# Mutating a nanobody against NifZ

The target is nitrogen fixation protein NifZ from Reinekea: MNTVANQVPKFAYGDEVRVVKNIRNDGTYQSNIKGRLLARRGRTGFIRHAGYYQQDQIVYQVHFLDTNEIIGCREVELISAKEHWVNNDFEYGDKAVLTVALNLEGQRIASKNDTVTVLAVDRENDEICYRIQIGEHDIDVPARALTLPADETAGLG

The starting binder is a nanobody (VHH): QVQLVESGGGLVQAGGSLRLSCAASGFTGSVWRMEWYRQAPGKEREGVASISSSGHGTRYADSVKGRFTISRDNAKNTVYLQMNSLKPEDTAVYYCNVQDLSPDGTLTNYWGQGTQVTVSA

Predicted complex (target, then binder):
Amino acid sequence: MNTVANQVPKFAYGDEVRVVKNIRNDGTYQSNIKGRLLARRGRTGFIRHAGYYQQDQIVYQVHFLDTNEIIGCREVELISAKEHWVNNDFEYGDKAVLTVALNLEGQRIASKNDTVTVLAVDRENDEICYRIQIGEHDIDVPARALTLPADETAGLG
Amino acid sequence: QVQLVESGGGLVQAGGSLRLSCAASGFTGSVWRMEWYRQAPGKEREGVASISSSGHGTRYADSVKGRFTISRDNAKNTVYLQMNSLKPEDTAVYYCNVQDLSPDGTLTNYWGQGTQVTVSA
């Protein structure tokens, strides 16, 4: 059984990493408004420092060269830039709108423009696939079957 | 009209091989995902393998990894399951499932009739 204090950082100084989710200011980045997007998912940067937060979470300082900014990222928010990556528009919990109608076993269970909740993203294949919740059904759909909700602007990060 | 024709099932000794095929026709859209499921007597249907539209994205159940290989021929809209090192536990009816995105913007799942695979000890 390992204590949190014994965990070894996954990444070292100079490693190139990719952000797998949007990183927003939680109030600790003093030059930006709380909630502002600090790093868009899919961007790559370089590890400059690894430290511990509250003795149980590894936090990296990631240098994004194009903006010359250093942003704090948790280990769960990063992968090696060498790993396979396909951009995804939605994450767990997001609302999305169907671009297609859905039939299951010969029955129409959803219509074009219905709002759905994203339950998971599958990027293990070469195509992004989302698991979505519709009523009592959980089903997989291709990424092209989903689009942004009309009430949410194009700023979905 | 949509048709799924499965073939290649049969009786085989443990350690043997079979190759299942499922030919899909009558679709008006693009068949973006093809999958194999199986159902043994008295058990729930379970996923076996899936393959993406490009043929490159594959996924397997843990019980068949390293023994089964899924592939597809997009020119023929046919999915294959190469089953090697078969075990009695692989005995089941195997079903193909095809997900079609029609040009009119409807995503529909279709199921085949199934093909029996029996693996003798």
């Amino acid at each position: 059984m390992n204590t949190v204090a014994n965990q070894v950082p996954k990444f070292a100084y100079g490693d190139e990493v990719r952000v797998v989710k949007n990183i927003r200011n939680d109030g600790t980045y003093q030059s930006n408004i709380k909630g502002r997007l600090l790093a868009r998912r899919g961007r790559t940067g370089f590890i400059r420092h690894a430290g511990y937060y509250q003795q149980d979470q590894i936090v990296y300082q990631v240098h994004f060269l194009d903006t010359n900014e250093i942003i704090g990222c948790r280990e769960v928010e990063l992968i090696s830039a060498k790993e396979h990556w396909v951009n995804n528009d939605f994450e767990y919990g997001d609302k999305a709108v169907l671009t297609v109608a859905l039939n299951l076993e010969g029955q129409r269970i959803a219509s074009k423009n219905d709002t759905v909740t994203v339950l998971a993203v599958d990027r293990e294949n070469d195509e992004i696939c989302y698991r979505i919740q519709i009523g009592e059904h959980d089903i997989d759909v291709p990424a092209r079957a989903l689009t942004l909700p009309a009430d949410e602007t194009a700023g979905l990060g | 009209q949509v048709q799924l024709v499965e073939s290649g099932g049969g009786l085989v000794q443990a350690g043997g091989s079979l190759r299942l095929s499922c030919a899909a026709s009558g679709f008006t859209g693009s068949v973006w995902r093809m999958e194999w499921y199986r159902q043994a007597p008295g058990k729930e249907r379970e996923g076996v393998a899936s393959i993406s539209s490009s043929g490159h994205g594959t996924r397997y159940a843990d019980s068949v990894k390293g023994r089964f290989t899924i592939s597809r021929d997009n020119a023929k809209n046919t999915v294959y399951l190469q089953m090697n090192s078969l075990k009695p536990e692989d005995t089941a009816v195997y079903y193909c499932n095809v997900q079609d995105l029609s040009p009119d913007g409807t995503l529909t799942n279709y199921w085949g009739q199934g093909t029996q695979v029996t693996v003798s000890a």

The site covers the target's strands and loops at Thr99–Arg108, Asp122–Cys129 and Ile139–Pro142, plus helical Arg144. At the start, the binder's CDR3 pairs its backbone with target Ala101 and Asn103. CDR1 meets target Cys129 and Asp140–Pro142, and CDR2 faces the acidic stretch around target Asp126. Numbering is sequential along each chain and follows no antibody scheme.

All structures and binding effects here are computed predictions, not measurements.

## 1. N109D

The N109D variant is predicted to bind more strongly than the starting design, and it becomes the working design. In CDR3, Asn109 only grazes target Asn103 and Leu104. Asp109 pairs backbones with Asn103, rests against Leu104 and hydrogen-bonds to the backbone of target Glu105. Binder framework Arg45 gains a salt bridge to Glu105, which may offset having the acids close together. Binder Trp32 and Arg33 also settle against target Asp140, while binder Gln99 loses its hydrogen bond there.

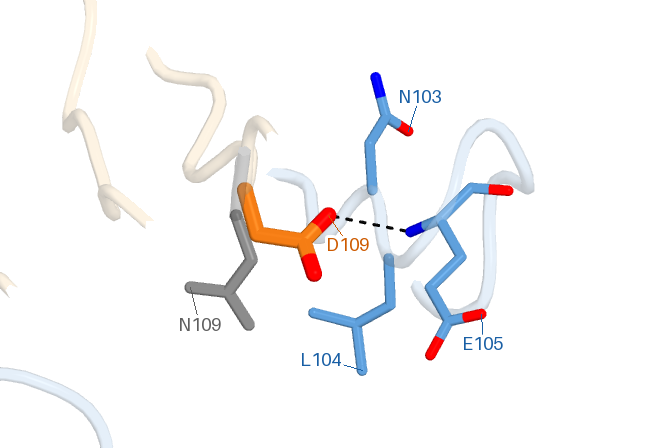
N109D, with the old side chain in gray, the new one in orange and target Asn103, Leu104 and Glu105 in blue. The close-ups each come from a single predicted structure, whose polar contacts are dashed; the text follows the consensus of the predictions, so the two can differ.

## 2. S53R

With S53R, predicted target engagement is comparable to the working design, which keeps Ser53. This CDR2 serine has no stable contact with the target. Arg53 makes a backbone hydrogen bond to target Glu127 but no salt bridge, so its charge appears to go unused.

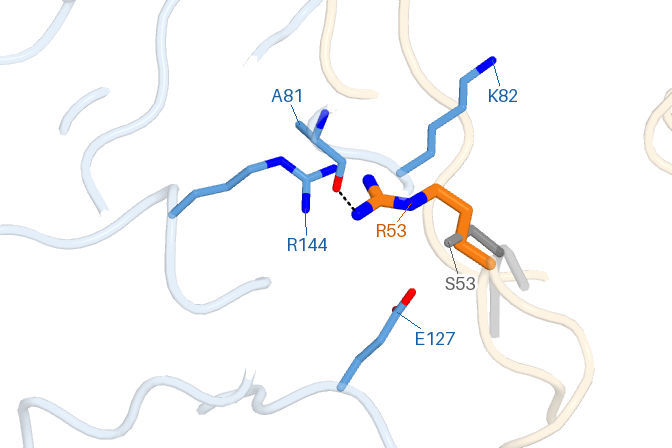
S53R with target Ala81, Lys82, Glu127 and Arg144, the old binder laid onto the new pose.

## 3. D109S

Predicted binding deteriorates after D109S, and Asp109 stays. Ser109 only brushes target Asn103 and Leu104. The hydrogen bonds from this position disappear, as does the salt bridge from binder Arg45 to target Glu105. Like the original asparagine, serine seems unable to hold this end of CDR3 against the target strand.

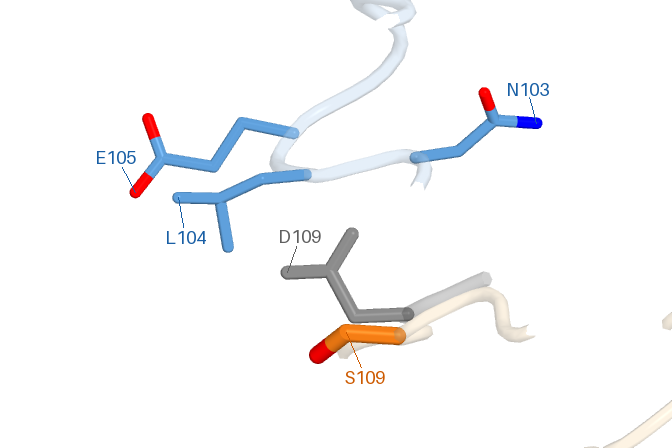
D109S beside target Asn103, Leu104 and Glu105.

## 4. G105I

The computed effect of G105I on binding is a large reduction, so the mutation is dropped. In the working design, CDR3 Gly105 pairs its backbone with target Ala101. The variant cannot be placed reliably on the target, leaving no new contacts to inspect. A branched side chain may crowd the target or disfavor a backbone shape that glycine adopts easily.

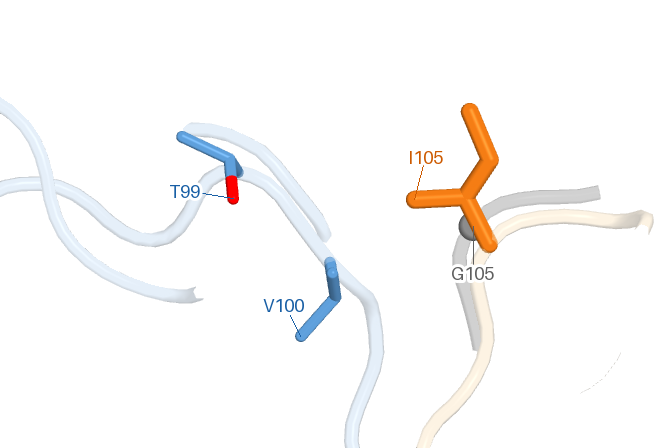
G105I near target Thr99 and Val100.

## 5. L101G

The L101G variant is predicted to bind far less strongly than the working design and is set aside. CDR3 Leu101 lies against target Val100 and Arg144, whereas the glycine variant yields no dependable complex. Removing the side chain probably costs nonpolar packing and loosens the loop.

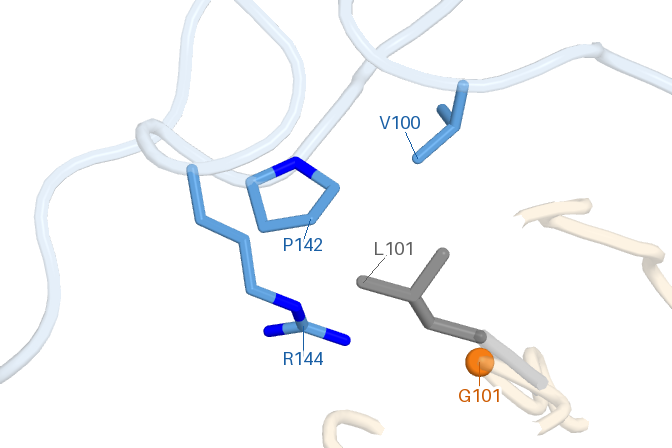
L101G with target Val100, Pro142 and Arg144.

## 6. D109L

D109L leaves modelled engagement about level with the working design, so Asp109 remains. Leu109 pairs its backbone with target Asn103 and Glu105 and nestles against target Leu104 and Ile139. Binder Gln99 regains its bond to target Asp140, and binder Thr108 reaches Glu105.

In exchange, the binder's Arg45 salt bridge goes, binder Leu101 leaves target Val100, and binder Glu35 comes near the like-charged Asp140. The gains and losses plausibly cancel, and a negative charge at position 109 does not appear essential.

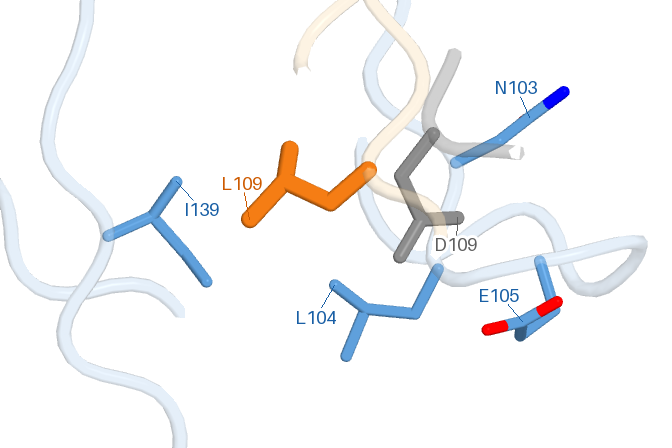
D109L among target Asn103, Leu104, Glu105 and Ile139.

## 7. S30A, S52R and S54Y

After S30A, S52R and S54Y together, predicted binding deteriorates sharply, and none is kept. In the working design, CDR1 Ser30 hydrogen-bonds to target Arg144. In CDR2, Ser54 hydrogen-bonds to target Asp126, which Ser52 just skims. The variant has no trustworthy binding geometry. Lost hydroxyls or added bulk could be responsible, but the mutations cannot be judged separately.

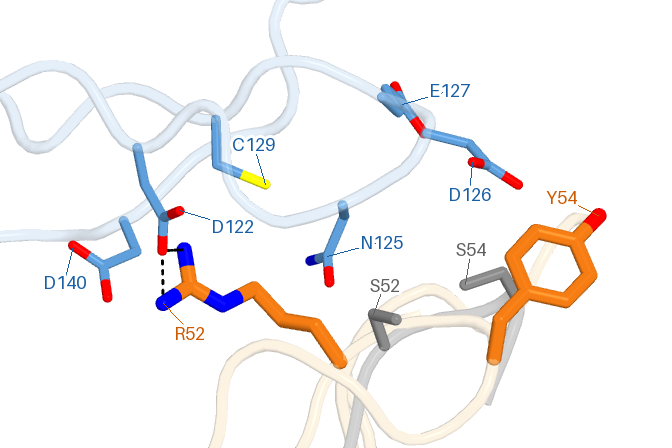
S52R and S54Y with target Asp122, Asn125, Asp126, Glu127, Cys129 and Asp140.

## 8. T108I

Judged against the working design, the predicted effect of T108I is neutral, and Thr108 stays. This CDR3 threonine leans on target Asn103. Isoleucine makes only glancing contact there, and binder Ser54 loses its hydrogen bond to target Asp126. The similar branched shape may explain why the swap is tolerated.

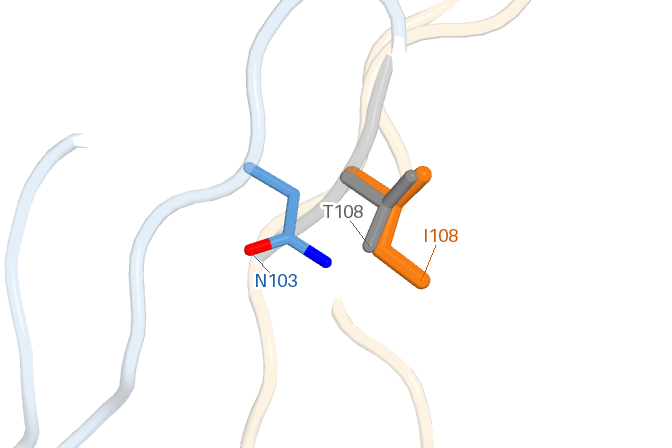
T108I next to target Asn103.

## 9. L107I

The L107I variant is expected to bind more strongly, and the working design now carries L107I with N109D. Both side chains leave this CDR3 position paired with the backbone of target Ala101 and Asn103, and both contact target Leu102. Ile107 trades target Val141 for Val100 and Pro142. Its branching near the backbone favors an extended strand and may fit this nonpolar patch better than leucine does.

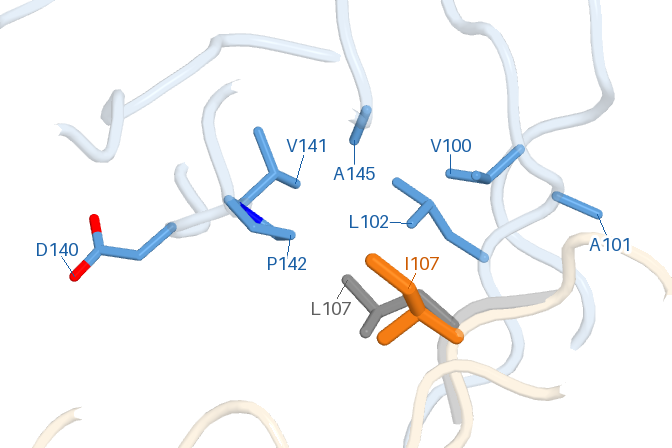
L107I with target Val100, Ala101, Leu102, Val141 and Pro142.

## 10. S53Q, I107P and D109W

With S53Q, I107P and D109W, computed engagement falls far below the working design, which is unchanged. Binder Ser53 has only a faint contact with target Glu127 to lose, but Ile107 and Asp109 both bond to the target's backbone. No reliable arrangement emerges for the variant. Proline lacks the amide hydrogen used in strand pairing, making it a reasonable suspect, though this trial does not isolate it.

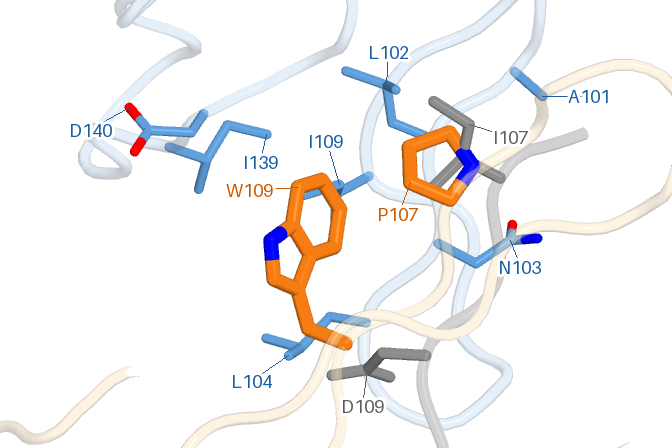
D109W and I107P near target Ala101, Leu102, Asn103, Leu104 and Ile139.

## 11. D109F

Predicted binding deteriorates greatly after D109F, so Asp109 is retained. Phe109 pairs backbones with target Asn103 and Glu105 and touches target Ile139, but lacks the Leu104 packing that aspartate and leucine share. Binder Thr108 gains contacts with Asn103 and Glu105.

Meanwhile, the binder loses the Arg45 salt bridge, the Gly105 bond to target Ala101 and the Thr106 contact with Asn103. Since D109L loses the same salt bridge at no net cost, the likelier cause is that the rigid ring unseats the rest of CDR3.

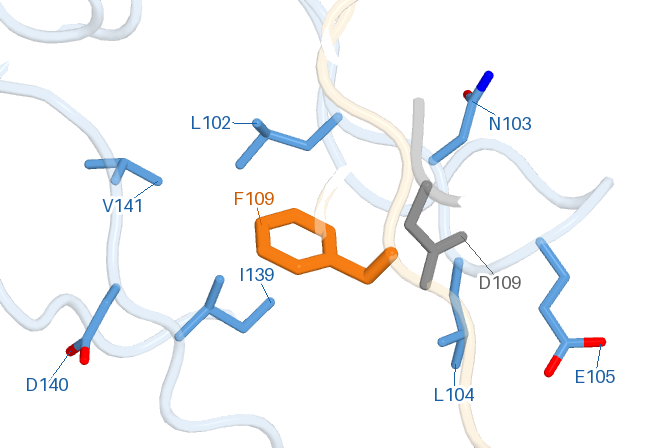
D109F among target Asn103, Leu104, Glu105 and Ile139.

## 12. S54R, G105L and T108K

The modelled effect of S54R, G105L and T108K is a steep reduction in binding, and the set is discarded. In the working design, Ser54 hydrogen-bonds to target Glu127, Gly105 pairs with target Ala101, and Thr108 sits against target Asn103. The variant's placement is too uncertain to give contacts. The result echoes G105I and fits a need for glycine, although either new positive charge could contribute.

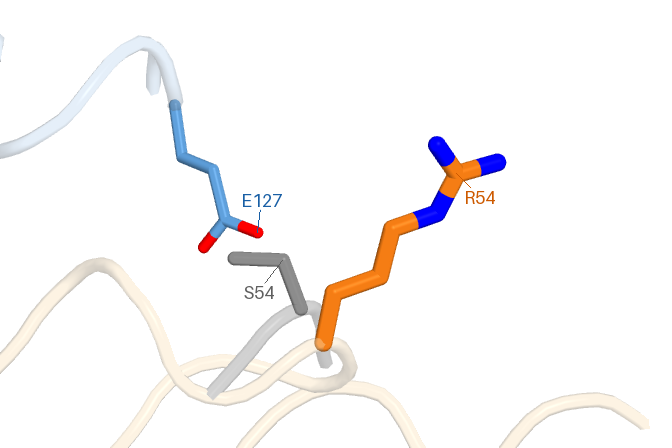
S54R beside target Glu127, the variant laid onto the earlier design's pose.

## 13. S53D, L101R and I107K

The variant with S53D, L101R and I107K is predicted to bind far more weakly than the working design and is not carried forward. The binder moves to a different pose. Its residue 53 leaves target Glu127 for a salt bridge with target Arg41 and backbone hydrogen bonds to target Asn87 and the like-charged Asp89.

Binder Arg101 scarcely reaches target Arg24, and Lys107 finds no lasting partner. Charged side chains probably suit the original patch around target Val100 poorly, but no single mutation can be blamed.

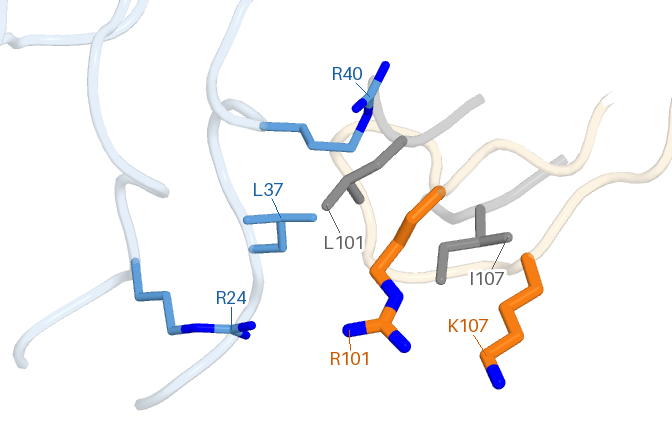
I107K and L101R with target Arg24, Leu37 and Arg40, the old binder laid onto the new pose.

## 14. S30Y, L101I and I107W

With S30Y, L101I and I107W, predicted engagement improves, and all three enter the working design. Where Ser30 hydrogen-bonds to target Arg144, Tyr30 lies against it and reaches target Glu127 with a hydrogen bond. Ile101 keeps the Arg144 contact and exchanges target Val100 for Pro142.

Trp107 preserves the strand pairing, gives up Val100 and Pro142, and spreads over target Leu102, Asn103, Leu104 and Ile139. Binder Asp109 adds packing against target Glu105. Fuller coverage of the surface may explain the gain, which belongs to the set as a whole.

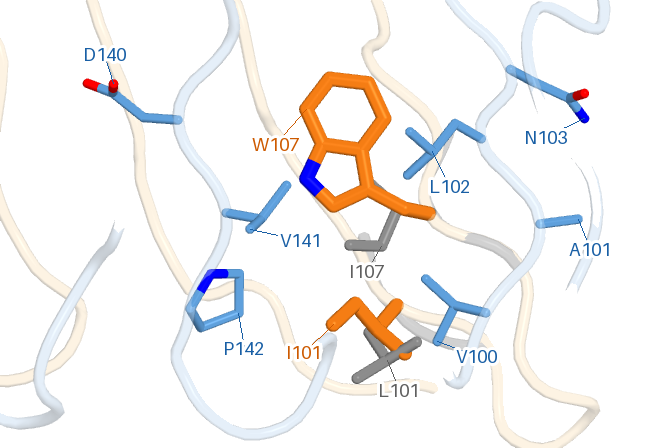
I107W and L101I with target Val100, Leu102, Asn103, Val141 and Pro142.

## 15. T106I

Predicted binding remains comparable after T106I, and the working design keeps Thr106. This CDR3 threonine rests on target Ala101, while isoleucine only skirts target Val100, Ala101, Asn103 and Arg108. The extra nonpolar surface seems to find no pocket.

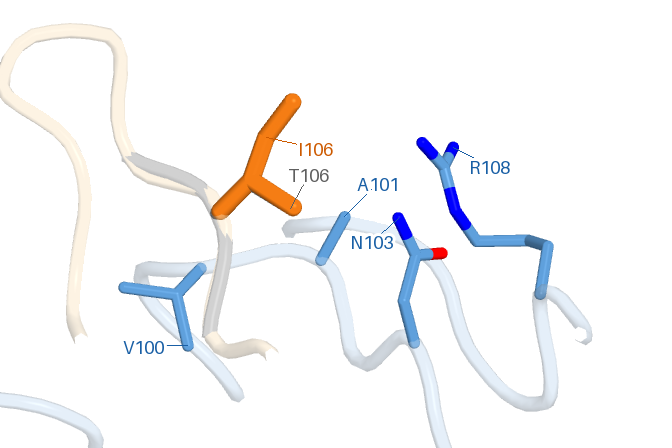
T106I near target Val100, Ala101, Asn103 and Arg108.

## 16. S53G, S54N and D109Y

Against the working design, the computed effect of S53G, S54N and D109Y is a large reduction in binding, so none is adopted. Before mutation, binder Ser53 lightly touches target Asp126, Ser54 hydrogen-bonds to it, and Asp109 engages target Asn103–Glu105. No credible complex is found afterward. Tyrosine may share phenylalanine's difficulty at position 109, but the CDR2 mutations could matter too.

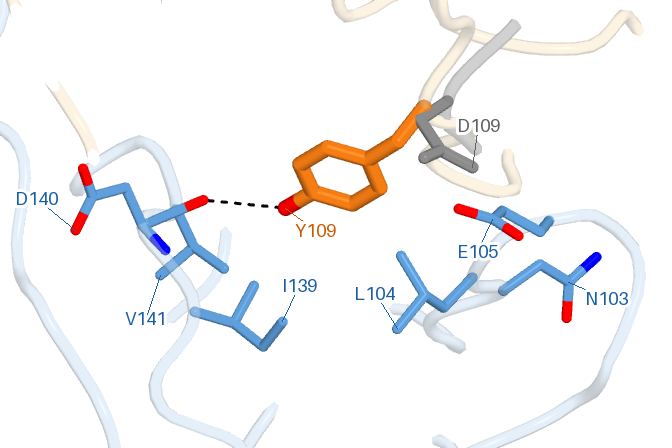
D109Y with target Asn103, Leu104, Glu105 and Ile139.

## The final design

The best design comes from trial 14 and carries S30Y, L101I, L107W and N109D relative to the start. It is predicted to bind far better than the starting nanobody, with moderate confidence in the modelled interface.

Final sequence: QVQLVESGGGLVQAGGSLRLSCAASGFTGYVWRMEWYRQAPGKEREGVASISSSGHGTRYADSVKGRFTISRDNAKNTVYLQMNSLKPEDTAVYYCNVQDISPDGTWTDYWGQGTQVTVSA

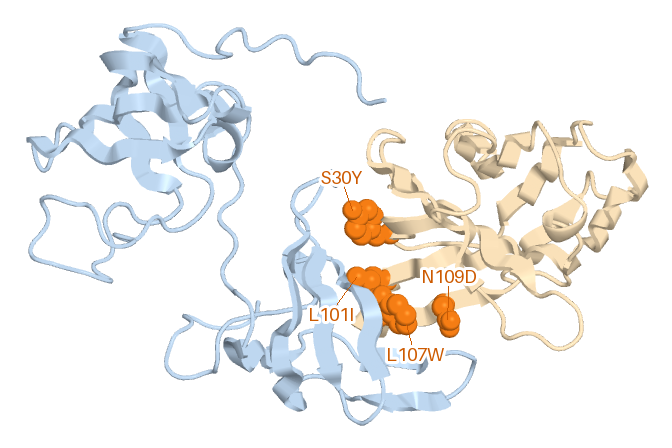
The whole final complex, with the target in pale blue, the binder in pale orange and side chains that differ from the start as orange spheres.

## What NifZ wants from a binder

The predictions favor a CDR3 that runs along the target strand, with binder positions 105, 107 and 109 bonding to the backbone of target Ala101 and Asn103. They favor glycine at 105 and nonpolar side chains at 101 and 107. Isoleucine beats leucine at 107, and the best combination has Trp107 with Ile101 and Tyr30. At 109, aspartate and leucine do about equally well, each combining backbone pairing with packing against target Leu104.

Around this core, the model has binder Trp32 covering target Cys129 and Asp140–Pro142. Binder Arg33 forms a salt bridge with target Asp140, Arg45 with Glu105, and Arg59 with Asp122 and Glu124. None of these binder residues is tested by mutation. Binder Ser54 hydrogen-bonds to the acidic loop and is replaced only alongside other mutations.

The predictions disfavor bulk at binder position 105, glycine at 101, and serine, asparagine or phenylalanine at 109. Other aromatics at 109, proline at 107, positive charges at 101 and 107, and larger residues at 52 and 54 appear only in combinations that fare poorly, so the case against each is less certain. Arginine at 53 and isoleucine at 106 or 108 bring no predicted gain.